Researcher: The target is a NIPSNAP domain-containing protein from Pseudomonadota.

Target sequence: MIGVGRSAQIIGDPQAAMAFAASMTEHIKGWPGVQRATCWASLAGATGTVAWWLEMTDLAAFEALNTAIASDKTYWAKVTEARDKGYFAPQSFHDNLMRQVA

Starting minibinder: SELERKAREFLRKVKEAANRGLSLEELREYAEELGEEIAEAFREEERSGSIDWLEAIQIIARVFAEALRGASDGELAVIIPIKSLVMNILYSPS

Folding the sequences together gives this model.
């Protein structure tokens, strides 16, 4: 099992940023090979952090997903919306690729 | 485009360095230096008007997708953080 995480820091209107995060998560659920997609907001610790988590079978699925993402017009329109509305801090996006060990 | 060419050359160099058996710390330092070269190339093309933000981010996404094909664990350990660095720069328009 392969997991993909992306985190970002909210700096705009928290309600609008969370609504956007939910909308993006629903779109991501339709991506090829994605078996599970969730979005999390920090309760304690790094306040204002939002994190997406995706699960897929293997690295081949991850490769195919990245190819599909590159041509996903709806995804890029949503990314453009987030940038234009200022929902997340520039320089706060971090990606993590994880392999299941247990 | 110049951005696409630099991005492809950079990722080729990253894979070559990873395959030479450099430590993960050495690869990360090398890749951070090269990641800044990609970011500078993007800012130059954006400033000159030869490419818009949407075109640039889609080019980078495509080039990284190509680099991920058959990548080893060592190559992934470098490519993923560099993708984050480049995307953070692109996400923050001037």
């Amino acid at each position: 099992m392969i997991g993909v995480g992306r985190s970002a820091q909210i700096i705009g209107d928290p309600q609008a940023a969370m609504a956007f995060a939910a909308s993006m998560t629903e779109h991501i659920k339709g991506w090829p090979g994605v078996q599970r997609a969730t979005c999390w907001a920090s309760l304690a610790g790094a306040t204002g952090t939002v994190a997406w988590w995706l699960e897929m079978t293997d690295l081949a699925a991850f490769e195919a997903l990245n190819t599909a993402i590159a041509s996903d017009k709806t995804y890029w329109a949503k990314v453009t919306e987030a940038r234009d509305k200022g929902y997340f801090a520039p320089q706060s996006f971090h990606d993590n690729l994880m392999r299941q060990v247990a | 485009s110049e951005l696409e060419r630099k991005a492809r050359e950079f990722l080729r160099k990253v894979k070559e360095a990873a395959n030479r058996g450099l430590s993960l710390e050495e690869l990360r330092e090398y890749a951070e230096e090269l990641g800044e070269e990609i970011a500078e190339a993007f800012r130059e093309e954006e400033r000159s008007g030869s490419i818009d933000w949407l075109e640039a981010i889609q080019i980078i996404a495509r080039v990284f997708a190509e680099a991920l094909r058959g990548a080893s664990d060592g190559e992934l350990a470098v490519i993923i953080p560099i993708k984050s660095l480049v995307m953070n720069i692109l996400y923050s328009p001037s």

Modeller: All structures and binding outcomes here are computed, with no experimental measurement behind them.

Researcher: Does W53F make the binder stick better to the target?

Modeller: Yes, predicted binding improves, so the edit stays. Phenylalanine covers the same target residues as tryptophan: V79, T80 and R83. Binder Y91 also gains packing against target A82 and a hydrogen bond to target R83's backbone. The smaller ring may let its surroundings settle closer.

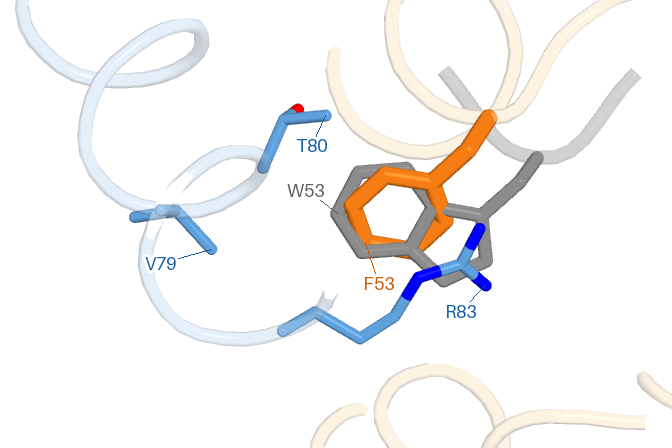
W53F beside target V79, T80 and R83, with the old side chain gray, the new one orange and target residues blue. Throughout, dashed lines are the polar contacts of just the one model drawn; the text goes by what most predictions agree on, which may be fewer bonds.

Researcher: Would you expect N88Y to help engagement?

Modeller: No, it should hinder it. The binder's N88 hydrogen-bonds to target Q91 and the backbone of target F93, whereas tyrosine only rests against target P90 and Q91. Binder Y91 and S92 lose hydrogen bonds too, so the ring probably disrupts a polar network.

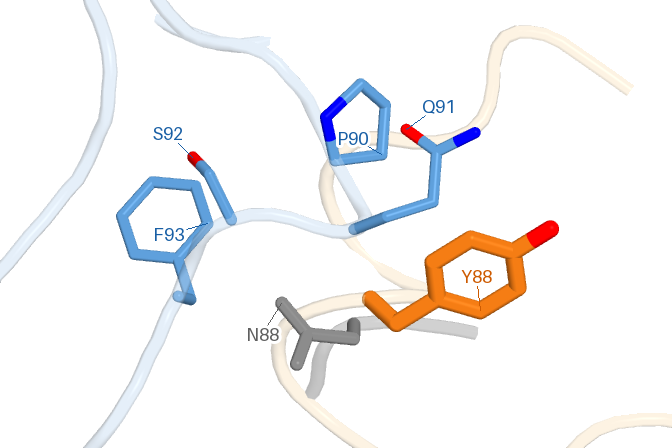
N88Y with target P90, Q91, S92 and F93.

Researcher: Does binding rise after L90N?

Modeller: No, it is predicted to fall. Either residue only grazes target R83, but binder N88's backbone loses its hydrogen bond to target Q91. Asparagine favors helices less than leucine and may unsettle this end of the binder's fourth helix.

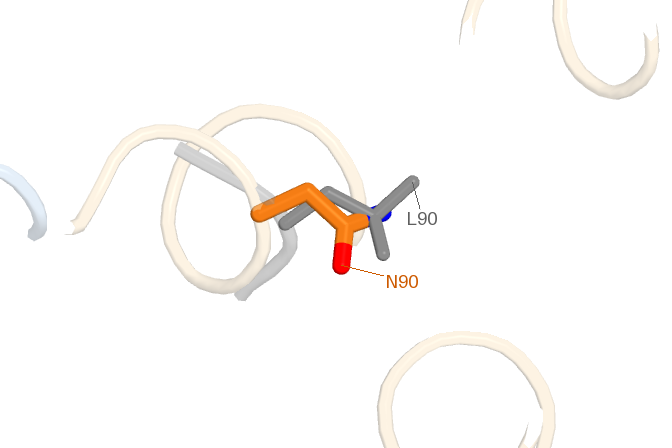
L90N, with no target residue close enough to be drawn.

Researcher: Is K83D an upgrade over the running best?

Modeller: No, it's a predicted downgrade. The binder's lysine hydrogen-bonds to target N66. Aspartate loses that bond and sits near target D95, where like charges probably repel. Binder S84 and Y91 also lose hydrogen bonds to the target's backbone.

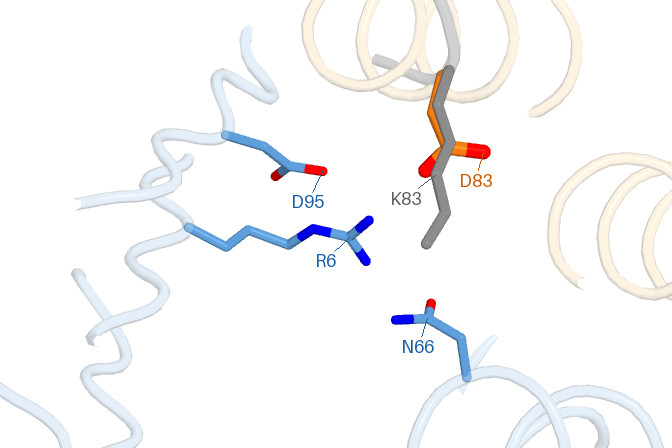
K83D with target R6, N66 and D95.

Researcher: What's the verdict on L68R: tighter, looser or the same?

Modeller: Much looser, by prediction. Leucine, in the binder's third helix, lies against target F62 and N66. Arginine yields no reliable bound structure, so its contacts are unknown, but a long, charged side chain plausibly fits this partly hydrophobic spot poorly.

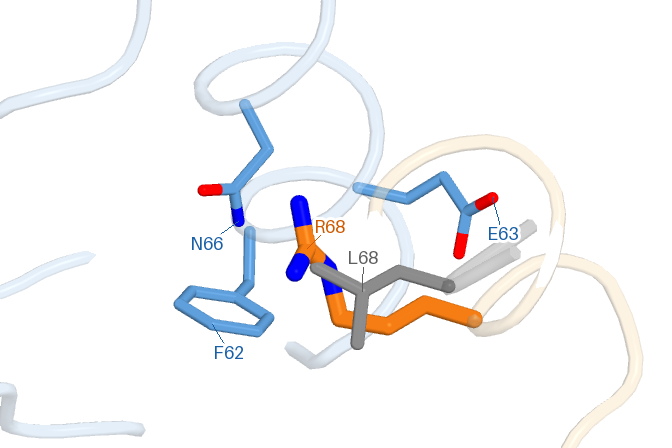
L68R with target F62, E63 and N66.

Researcher: If I introduce Q58M, does binding go down?

Modeller: No, predicted binding goes up, and the edit is kept. Glutamine contacts only target W76, while methionine also reaches target S71 and K73. Its flexible, nonpolar chain probably covers this helical surface better. Binder R69 also gains a hydrogen bond to target T67.

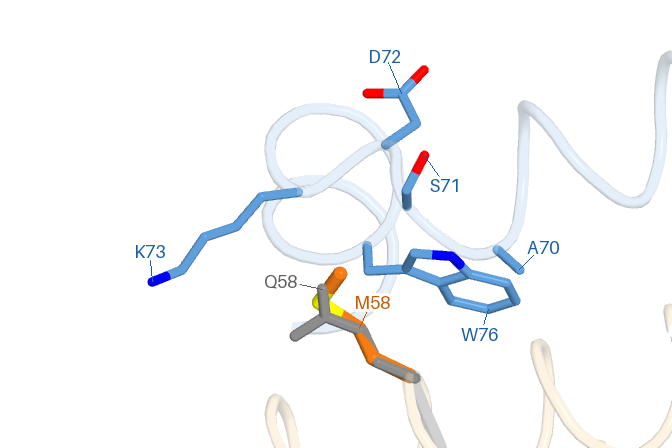
Q58M with target A70, S71, D72, K73 and W76.

Researcher: Does D73S make the binder stick better?

Modeller: No, predicted binding stays roughly where it was, so aspartate remains. In the running best it only brushes target L59, and serine makes no lasting contact. D73 forms a salt bridge with target R99 in the starting model, but that pairing seems dispensable.

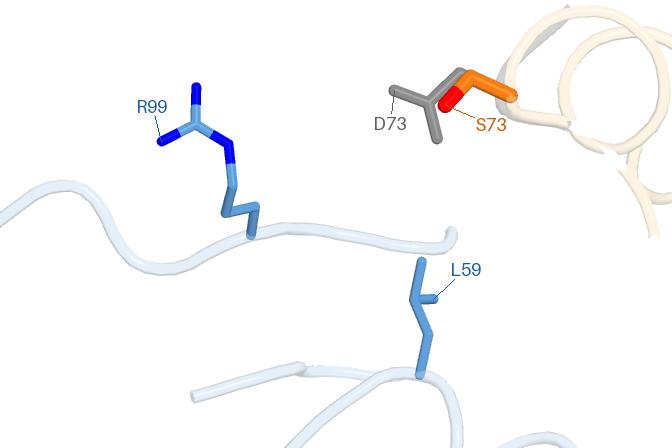
D73S with target L59 and R99.

Researcher: Should A61T help the binder engage?

Modeller: No, it should hinder engagement badly. Both residues sit against target A70 and W76, so the contacts don't explain the drop. Threonine's hydroxyl and its branching next to the backbone may suit this nonpolar site in the binder's third helix poorly.

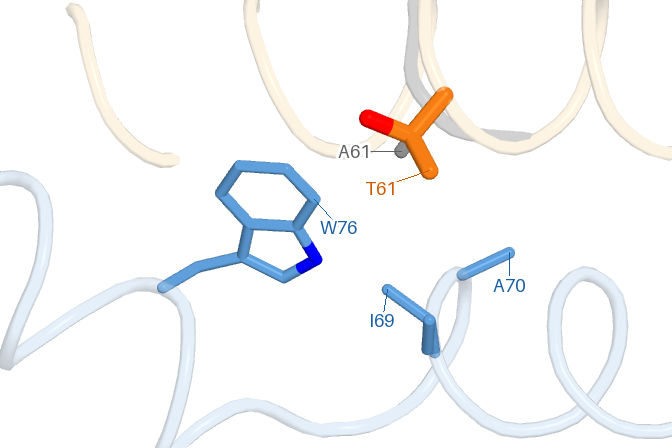
A61T with target I69, A70 and W76.

Researcher: Does binding rise with S84R?

Modeller: Yes, it rises in the prediction, and arginine carries forward. Serine hydrogen-bonds to the backbone of target D95, on a strand. Arginine instead forms a salt bridge with D95 and lies against target F93. That apparently outweighs the nearby positive charge of target R6 and losses elsewhere, including binder L68's contact with target F62 and R69's bond to target T67.

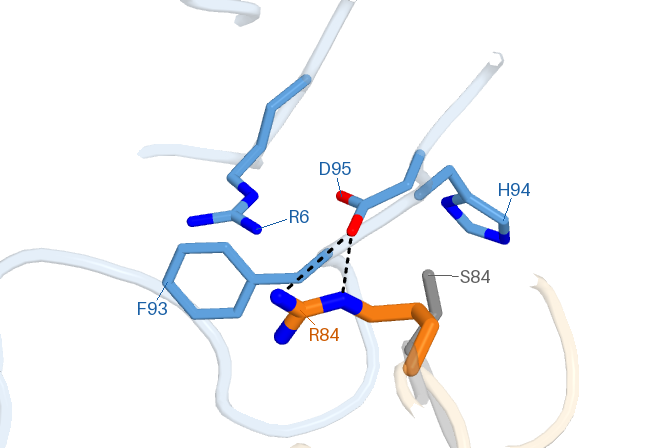
S84R with target R6, F93, H94 and D95.

Researcher: Is A61F an upgrade?

Modeller: No, it's a predicted sideways move, so alanine stays. Phenylalanine adds target N66 and I69 to the contacts with A70 and W76. However, binder K83 loses its bond to target N66 and sits near the positive target R6, perhaps cancelling the gain. Bulk alone evidently wasn't threonine's problem.

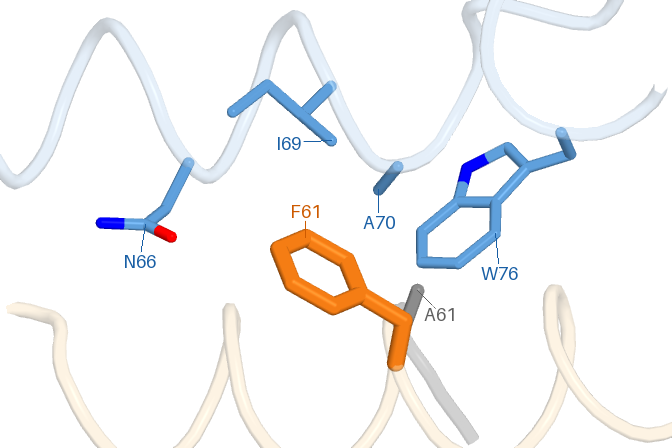
A61F with target N66, I69, A70 and W76.

Researcher: Tighter, looser or the same with N88H?

Modeller: Much looser, in the model. Histidine keeps the hydrogen bond to target F93's backbone but loses the one to target Q91. Binder R84's salt bridge with target D95 also goes, as does Y91's bond to target A82. As with tyrosine, a ring seems to disturb the neighbors, despite some new contacts.

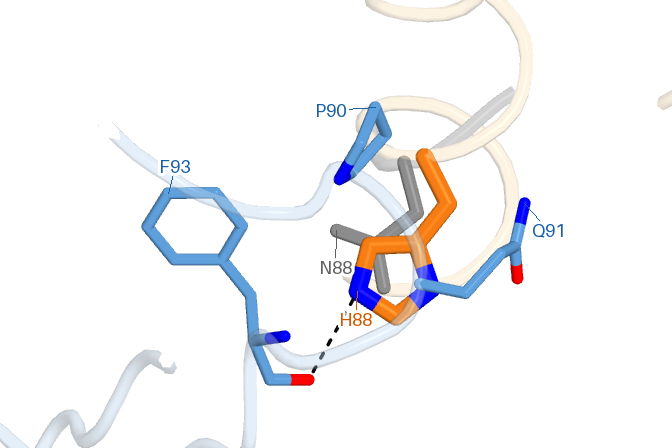
N88H with target P90, Q91 and F93.

Researcher: Does binding go down with S92D?

Modeller: No, it is predicted to go up, making a new running best. This binder loop residue trades a hydrogen bond to target Q91 for contact with target P90. The benefit may be indirect: binder E46 gains a salt bridge with target R83, L90's backbone hydrogen-bonds to that same arginine, and F53 regains contact with target V79.

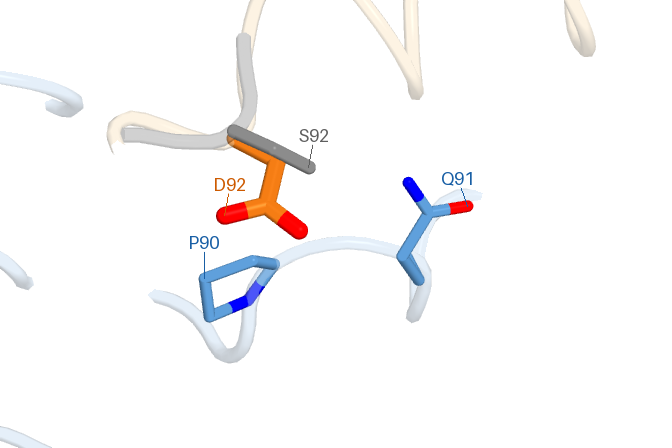
S92D with target P90 and Q91.

Researcher: Does M87F make it stick better?

Modeller: No, predicted binding worsens. Methionine touches target W76, and phenylalanine adds target V79 and F93, so lost packing isn't the explanation. The rigid ring may fit less comfortably, and binder K83 ends up near the like charge of target R6.

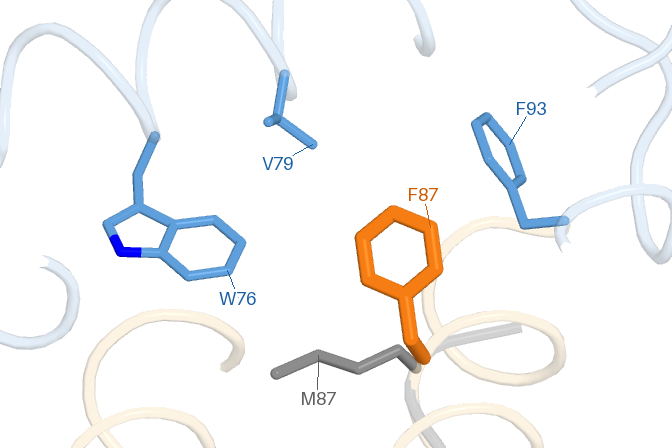
M87F with target W76, V79 and F93.

Researcher: Would you expect F53T to help?

Modeller: No, it should hinder engagement severely. Phenylalanine spans target V79, T80 and R83, while threonine loses V79 and hardly reaches the others. Since tryptophan also covers all three, this patch of target helix seems to need a broad, nonpolar ring.

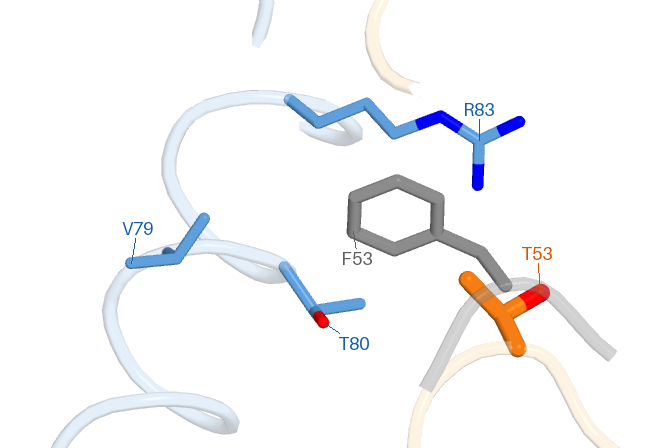
F53T with target V79, T80 and R83.

Researcher: Does binding rise after F64K?

Modeller: No, predicted binding falls sharply. Phenylalanine has no persistent target contact, so it may support the binder's own core. Lysine hydrogen-bonds to target N66, but binder K83 loses its bond there, and binder Y91 loses contact with target V79.

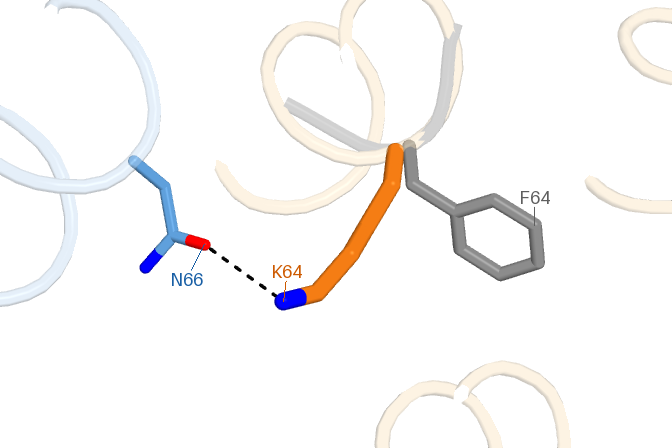
F64K with target N66.

Researcher: Is R84Y an upgrade over the running best?

Modeller: No, it's a predicted downgrade. Tyrosine still touches target D95 but gives up the salt bridge and the contact with target F93. Binder E46's salt bridge with target R83 also disappears. As the comparison with serine suggests, arginine's charge and reach probably both matter.

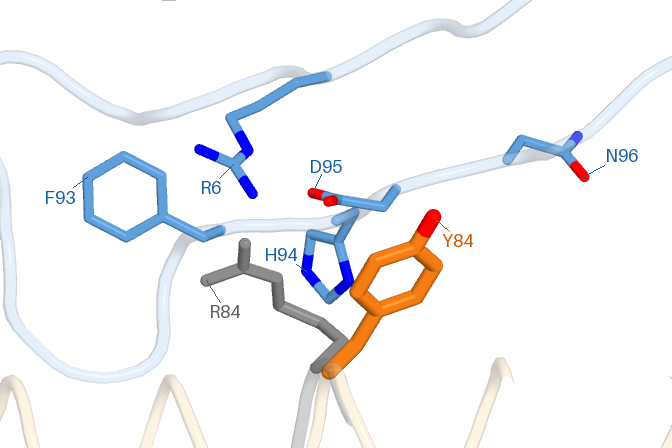
R84Y with target R6, F93, H94, D95 and N96.

Researcher: Which design is best overall?

Modeller: The one combining W53F, Q58M, S84R and S92D. Its predicted binding is far better than the starting design's, and its interface is modelled with confidence.

Final sequence: SELERKAREFLRKVKEAANRGLSLEELREYAEELGEEIAEAFREEERSGSIDFLEAIMIIARVFAEALRGASDGELAVIIPIKRLVMNILYDPS

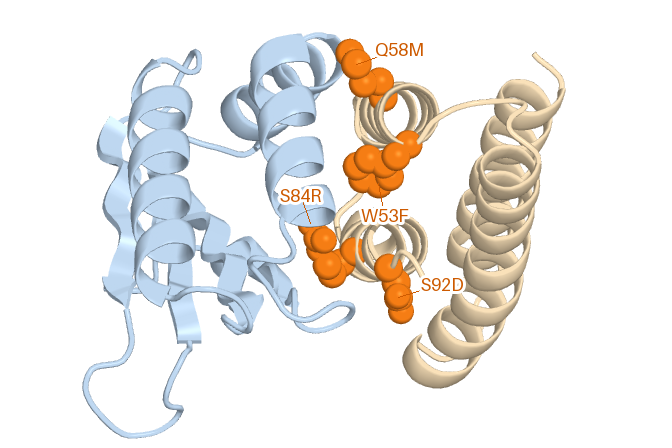
The final complex, with the target pale blue, the binder pale orange and side chains that differ from the start as orange spheres.

Researcher: What does this target want from a binder?

Modeller: The predictions favor nonpolar coverage of the target's helical face. That means an aromatic at binder position 53, preferably phenylalanine, over target V79, T80 and R83. Binder L54, I57, M58, A61 and M87 gather around target W76, and L68 lies against target N66.

Alongside, they favor specific polar partners: binder K83 for target N66, R84 for target D95, and a compact N88 for target Q91 and F93. Aspartate is preferred to serine at binder position 92, while D73 seems to matter little.

They disfavor threonine at binder positions 53 and 61, positive charges at 64 and 68, aspartate at 83, asparagine at 90, and the rings tried at 84, 87 and 88. Extra contacts alone don't ensure better predicted binding, especially when neighboring residues lose theirs.